The target is the RNA-binding protein KhpA from Chloroflexota.

Target sequence: MDYKKLHDLLEFIAKGLVNDPESVKVDSSIEENTVHLKLSVATEDIGRVIGKQGRVANSIRHLLRAAASREGMQVIMDVVEPE

Starting nanobody, numbered sequentially: QVQLVESGGGLVQAGGSLRLSCAASGRTGGINIMGWFRQAPGKERDIVAAINAGSGSTYYADSVKGRFTISRDNAKNTVYLQMNSLKPEDTAVYYCNAMYYDDDEDDFYLSWGQGTQVTVSS

Computed backbone of the complex, before any changes:
């Protein structure tokens, strides 16, 4: 039930992958049994977190789903553009 | 390519301690994150702890906070998991993991070790 761990996990991973970890921001919310995570990174880092054909983003999603499954939860992650 | 070799697993009484080691070899210069996952029978593989290879920042699953400590020997590309106050529910195969991002290929690489069995008897 505590989805803060999914938020914290995504933030931890993203900060490890990007050139500007200070710009990493994760917004989280829960709807029923699904956690929604929005990952924002510096513009120059968007390609790093998405990867070719979305492969990096999908790898991150795989790790998040494993962690969410232990809690009986689903997770959706989107990479969003910064403002 | 990164190869990971775990060691230190075994059988231990509840309340006991074990220290797991994971040695990384091969193309280790680009490793971003190293960590430990575990898989109990009939369960999915679940994160235990991870460490940022650069900053040293750590992440712990709630179920192990205060009992497990992840650390890294930068000189040896080795990560450790000190497991104290072990409980029967900690019984699992423990896998070492390394996350590597290759700037030139714009690809994410995730390497796993073969796993080491930890069994905690009551």
């Amino acid at each position: 039930m505590d989805y803060k761990k999914l938020h914290d996990l995504l933030e931890f991973i993203a900060k490890g992958l990007v050139n500007d970890p200070e710009s990493v921001k994760v917004d989280s919310s829960i709807e029923e049994n699904t956690v929604h995570l929005k990952l924002s990174v510096a513009t120059e880092d968007i390609g790093r977190v998405i990867g070719k054909q979305g492969r990096v983003a999908n790898s991150i999603r795989h790790l998040l789903r494993a962690a969410a499954s232990r809690e009986g939860m689903q997770v959706i992650m989107d990479v969003v553009e910064p403002e | 390519q990164v190869q990971l070799v775990e060691s230190g697993g075994g059988l231990v009484q509840a309340g006991g301690s074990l220290r797991l080691s994971c040695a990384a070899s091969g193309r280790t210069g680009g490793i971003n994150i190293m960590g430990w996952f575990r898989q109990a029978p009939g369960k999915e593989r679940d994160i235990v702890a991870a460490i940022n290879a650069g900053s040293g920042s750590t992440y712990y699953a709630d179920s192990v906070k205060g009992r497990f400590t992840i650390s890294r020997d930068n000189a040896k590309n080795t990560v450790y998991l000190q497991m104290n106050s072990l409980k029967p529910e900690d019984t699992a195969v423990y896998y070492c993991n390394a996350m590597y991002y290759d700037d030139d290929e714009d690809d994410f690489y995730l390497s796993w070790g073969q796993g080491t069995q930890v069994t905690v008897s009551s």

Every structure and binding effect described here is computed, not measured.

Trial 1 // p.Asn32Asp, p.Thr58Ile, p.Tyr101Glu // predicted to be a far worse binder than the starting design, which remains the template. In CDR1, Asn32 hydrogen-bonds to the backbone of target Gly16. Aspartate loses that bond, perhaps because it lacks the amide donor. Ile58, like threonine, only grazes target Phe12. Glu101 turns packing against target Arg48 into a salt bridge, but binder Asp46 loses its bridge to target Arg70.

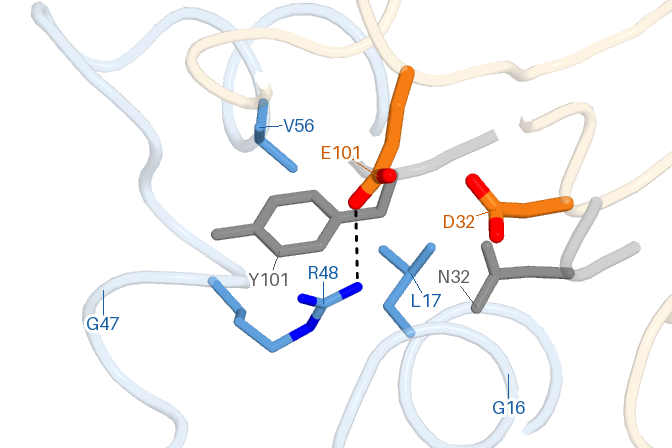
p.Tyr101Glu and p.Asn32Asp near target Gly16, Leu17 and Arg48, with old side chains gray, new ones orange and target residues blue. Dashes in these pictures mark polar contacts in a single prediction; only those that persist from model to model count as bonds in the text.

Trial 2: p.Ala50Trp, p.Asn52Phe and p.Asp107Met in the binder — expected to weaken binding greatly. In the template, CDR2 residues Ala50 and Asn52 lie against target Phe12. Two large rings may crowd that spot, but the variant cannot be placed reliably, so its contacts are unknown.

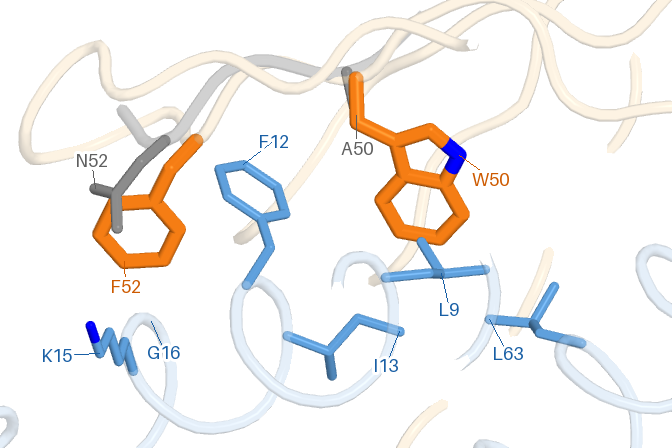
p.Asn52Phe and p.Ala50Trp around target Phe12.

Trial 3 looks at p.Asp103Glu and p.Asp107Gly. Predicted call: reduces binding. Both CDR3 aspartates brush the target, Asp103 at Arg48 and Asp107 at Lys52, Arg55 and Val56, and neither replacement holds a contact. Removing an acid beside this basic patch may cost some attraction.

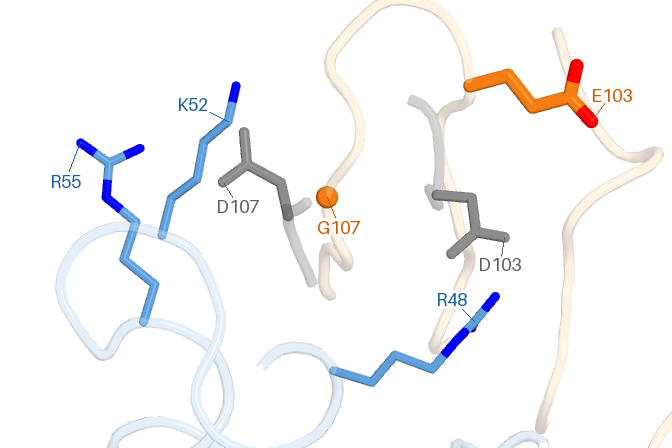
p.Asp107Gly and p.Asp103Glu with target Arg48, Lys52 and Arg55.

Note on trial 4, p.Tyr59Val with p.Glu105Arg: modelled binding goes down sharply. Tyr59 in CDR2 covers Asp8, Leu9 and Phe12 on a target helix and hydrogen-bonds to the backbone of target Lys5. Valine reaches only Phe12. Position 105 keeps its backbone bond to target Lys52, so the lost ring is the more visible cause, though the charge reversal may contribute.

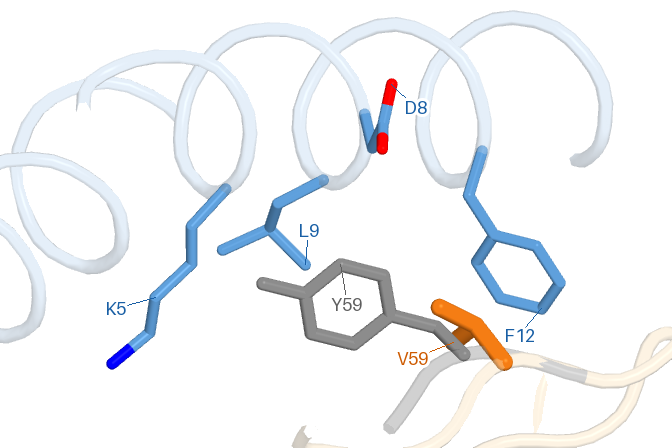
p.Tyr59Val beside target Lys5, Asp8, Leu9 and Phe12.

Per the model, p.Asn52Lys with p.Thr58Phe, trial 5, probably lowers affinity a great deal. Asn52 rests on target Phe12 and Thr58 skims it. The larger replacements may fit poorly there, but no dependable pose emerges to show this.

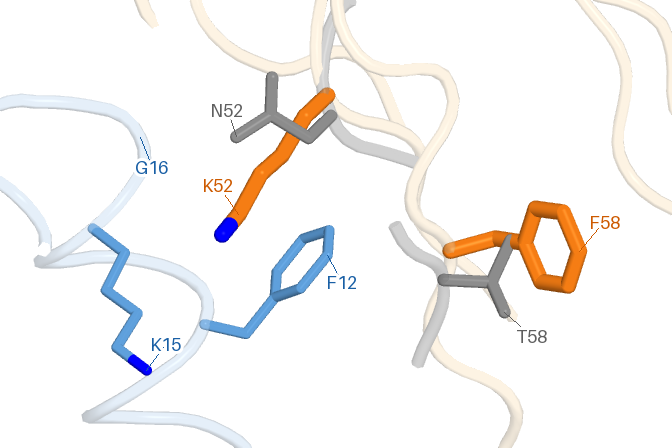
p.Asn52Lys and p.Thr58Phe near target Phe12, Lys15 and Gly16.

Trial 6 // p.Asn52Thr, p.Tyr59His, p.Asp107Ala // predicted to be a far worse binder. Two residues lying on target Phe12 change together, and the acid near the basic patch goes too. The variant's placement is uncertain, and the three effects cannot be separated.

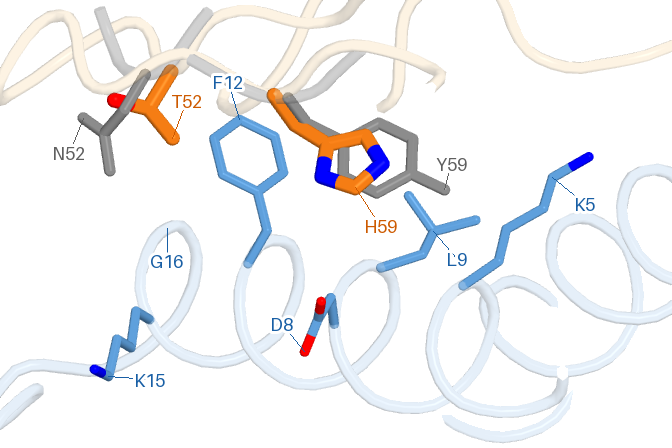
p.Tyr59His and p.Asn52Thr along target Asp8, Leu9 and Phe12.

Trial 7: p.Gly30Ser and p.Met99Ile in the binder — expected to strengthen binding. Position 99 in CDR3 trades target Leu63 for Leu17, a hydrophobic partner that may suit the branched isoleucine. Position 30 has no lasting contact before or after, though serine could stiffen CDR1. Both mutations enter the template.

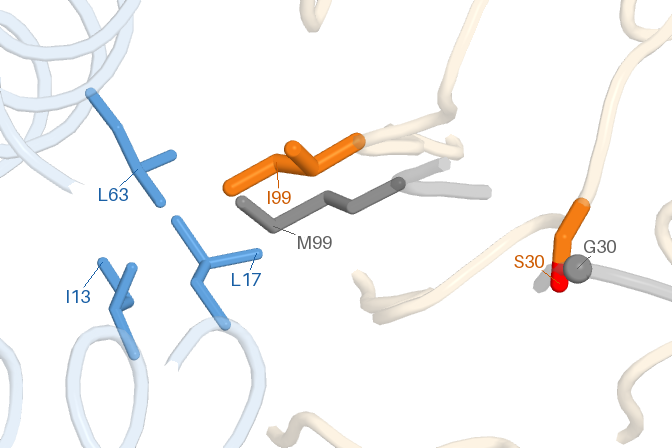
p.Met99Ile and p.Gly30Ser with target Ile13, Leu17 and Leu63.

Trial 8 looks at p.Ile33Arg, p.Asp106Ser and p.Tyr109Ile. Predicted call: greatly reduces binding. In the template, Ile33 sits on target Phe12, Ile13 and Gly16, Tyr109 hydrogen-bonds to target Arg55, and Asp106 grazes target Lys52. A charge on the nonpolar patch under position 33 is plausibly costly, but there is no reliable pose to check.

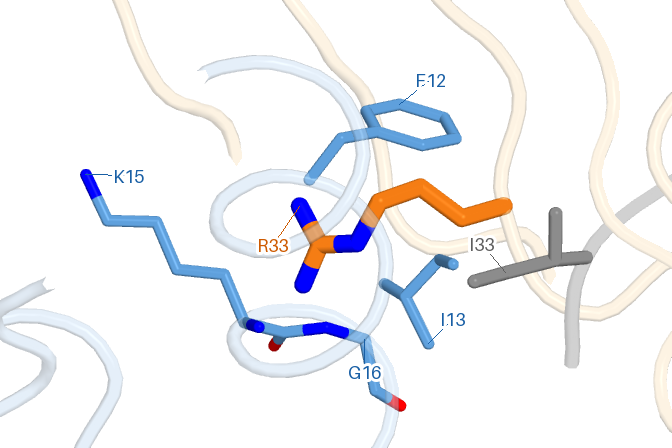
p.Ile33Arg by target Phe12, Ile13 and Gly16.

Note on trial 9, p.Asn52Phe, p.Ser57Val and p.Tyr59Ala: computed binding goes down steeply. The binder shifts, bringing Phe52 onto target Ile13 and Ile60, Val57 onto target Gly16 and Leu17, and Ala59 onto target Phe12 and Ile13. The hydrogen bonds from binder Tyr59 and Asn32 disappear, and the new hydrophobic contacts apparently do not compensate.

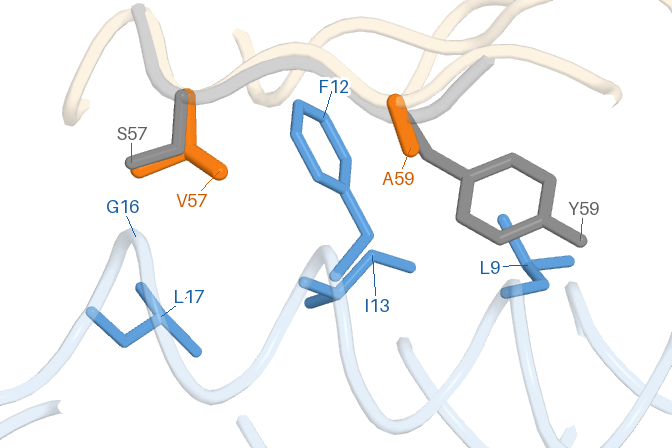
p.Tyr59Ala and p.Ser57Val near target Phe12, Ile13, Gly16 and Leu17, with the old binder overlaid on the new pose.

Per the model, p.Ser55Thr with p.Tyr101Trp, trial 10, probably boosts affinity. Tyr101 has no stable contact in the current template, whereas tryptophan lies against target Arg48, possibly because its broad ring suits the flat, charged end of arginine. Position 55 stays off the target. Binder Leu110 also gains contact with target Leu63, and binder Asp46 a salt bridge to target Lys5. Both mutations carry forward.

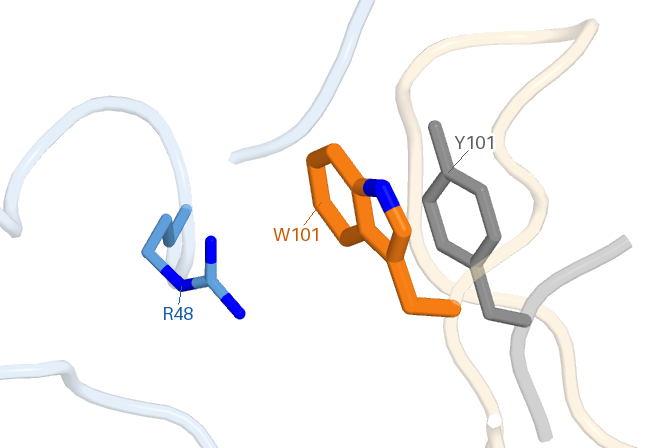
p.Tyr101Trp beside target Arg48.

Trial 11 // p.Thr58Val, p.Phe108Glu // predicted to be a far worse binder. Phe108 in CDR3 nestles among target Leu17, Arg48 and Val56, and glutamate holds none of them. Position 58 still only skims target Phe12, so losing the ring is the likelier cause. The salt bridge from binder Asp46 to target Arg70 also goes.

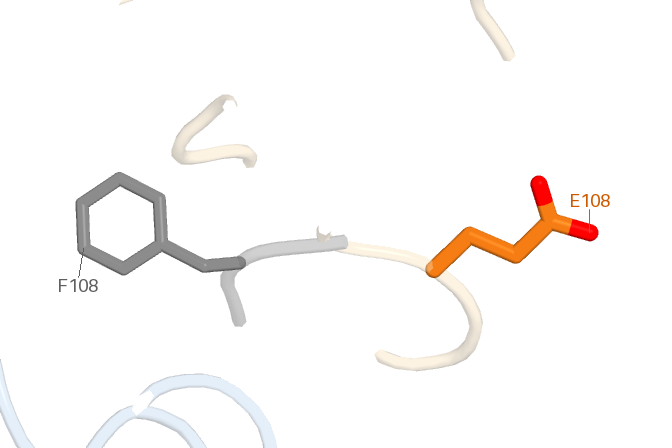
p.Phe108Glu, with the old binder overlaid on the new pose and no target residue near enough to draw.

Trial 12: p.Gly29Ser, p.Ala53Met and p.Leu110Glu in the binder — expected to strengthen binding. Leu110 touches target Ser59 and Leu63, but none of the three new residues makes a persistent contact. Binder Ile33 regains target Phe12, while binder Ile99 leaves target Leu17 and binder Tyr59 loses its hydrogen bond. The contacts do not explain the gain. All three mutations join the template.

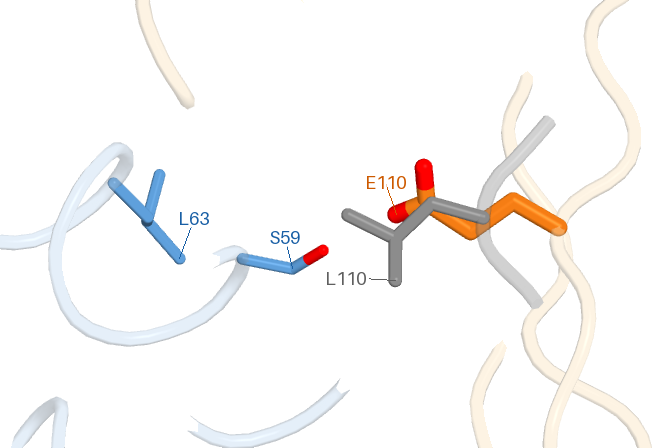
p.Leu110Glu with target Ser59 and Leu63.

Trial 13 looks at p.Asn52Ser, p.Tyr59Phe and p.Phe108Leu. Predicted call: greatly reduces binding. Ser52 and Phe59 keep their predecessors' partners. Leu108 retains target Leu17 and Val56 but loses Arg48 and the backbone hydrogen bond to Arg55. Binder Glu105 and Asp107 also release target Lys52, which suggests a loosened CDR3, although no single mutation is isolated.

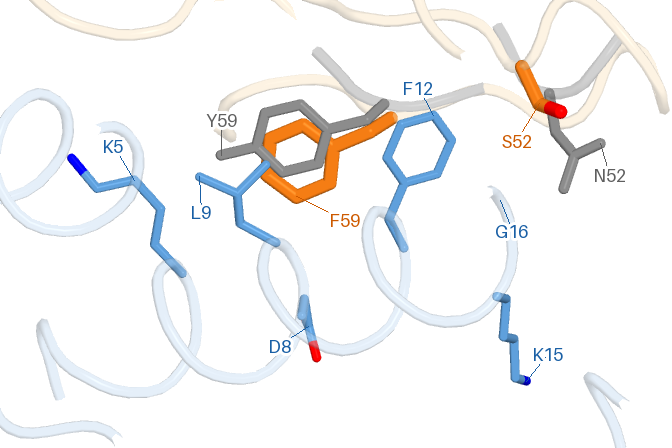
p.Tyr59Phe and p.Asn52Ser along target Asp8, Leu9 and Phe12.

Note on trial 14, p.Tyr59Met, p.Asp107Phe and p.Tyr109Trp: modelled binding goes down sharply. In this template, Asp107 forms a salt bridge with target Arg55 and a hydrogen bond to the backbone of target Lys52. Phenylalanine merely leans on Arg55. Met59 keeps the tyrosine's partners, Trp109 holds no contact, and the pose shifts. The lost polar links may account for part of the drop.

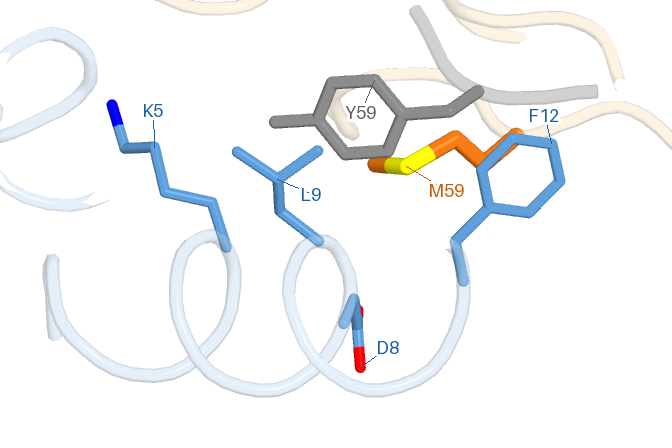
p.Tyr59Met beside target Asp8, Leu9 and Phe12.

Per the model, the trial 15 set of p.Tyr59Arg, p.Asp107Gly and p.Phe108Leu probably lowers affinity severely. It removes the ring on target Phe12, the acid paired with target Arg55 and the ring on target Leu17 and Val56. Disturbing both CDR2 and CDR3 may be why no trustworthy pose appears.

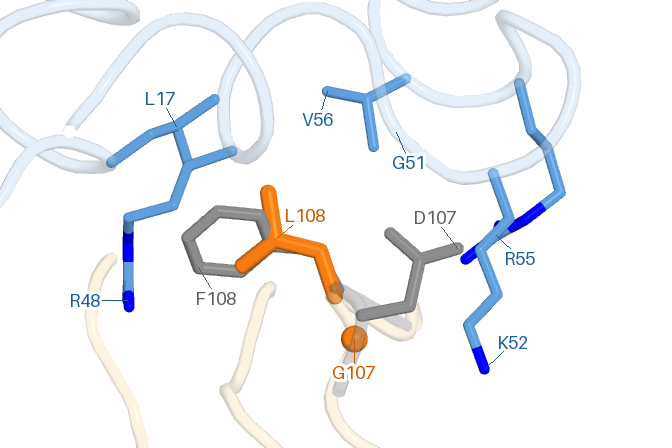
p.Phe108Leu and p.Asp107Gly near target Leu17, Lys52, Arg55 and Val56, with the variant overlaid on the template's pose.

Trial 16 // p.Asn32Arg, p.Asp103Pro // predicted to be roughly neutral. Arg32 keeps the hydrogen bond to the backbone of target Gly16 and adds one to that of Leu17, but its charge approaches target Arg48, which may offset the gain. Position 103 holds no contact either way. The template is unchanged.

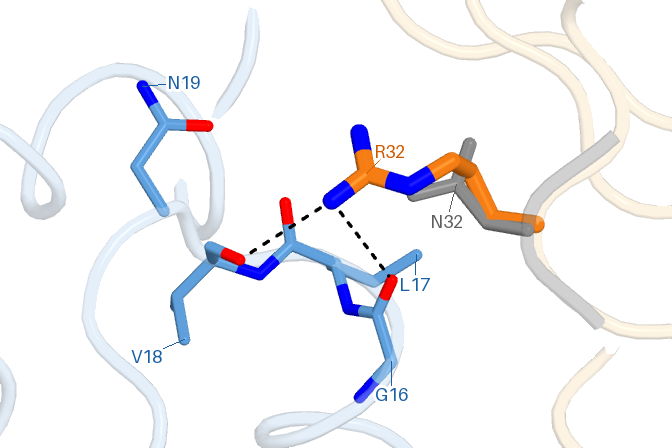
p.Asn32Arg by target Gly16 and Leu17.

The best design is the template from trial 12, predicted to bind far better than the start. It carries p.Gly29Ser, p.Gly30Ser, p.Ala53Met, p.Ser55Thr, p.Met99Ile, p.Tyr101Trp and p.Leu110Glu, and its interface is modelled with confidence.

Final sequence: QVQLVESGGGLVQAGGSLRLSCAASGRTSSINIMGWFRQAPGKERDIVAAINMGTGSTYYADSVKGRFTISRDNAKNTVYLQMNSLKPEDTAVYYCNAIYWDDDEDDFYESWGQGTQVTVSS

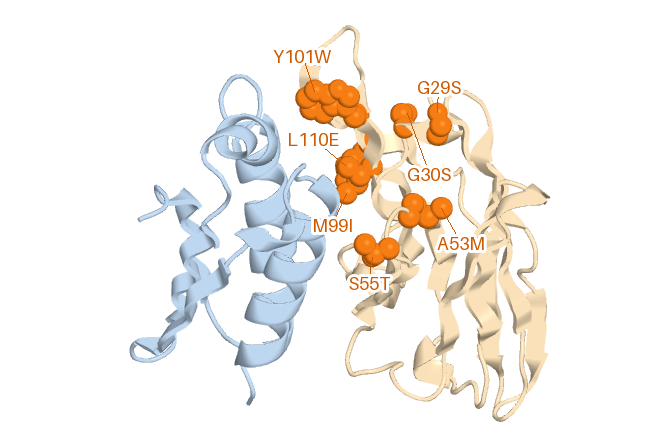
The final complex, with the target pale blue, the binder pale orange and side chains that differ from the start as orange spheres.

The predictions favor a binder that covers the target's hydrophobic helical face and meets the surrounding basic residues with acids or rings. Around target Phe12, they favor a nonpolar Ile33, compact Ala50 and Asn52, and an aromatic Tyr59. Every variant that changes position 52 or 59 fares far worse, though always alongside other mutations. Binder position 32 appears to suit a hydrogen-bond donor, asparagine or arginine, for the backbone of target Gly16.

In CDR3, the favored residues are Phe108 against target Leu17 and Val56, Trp101 against target Arg48, and Asp107 at target Lys52 and Arg55. The unmutated framework adds Phe37 and Ile47 on target Leu63, with Asp46 and Asp62 paired to target Arg70 and Lys5.

The predictions argue against bulk at binder positions 50 and 52, charge at 33 or 108, and removal of the rings at 59 and 108 or the acid at 107. The predicted gains all leave this core unmutated, and because mutations come in groups, each preference at a single position remains an inference.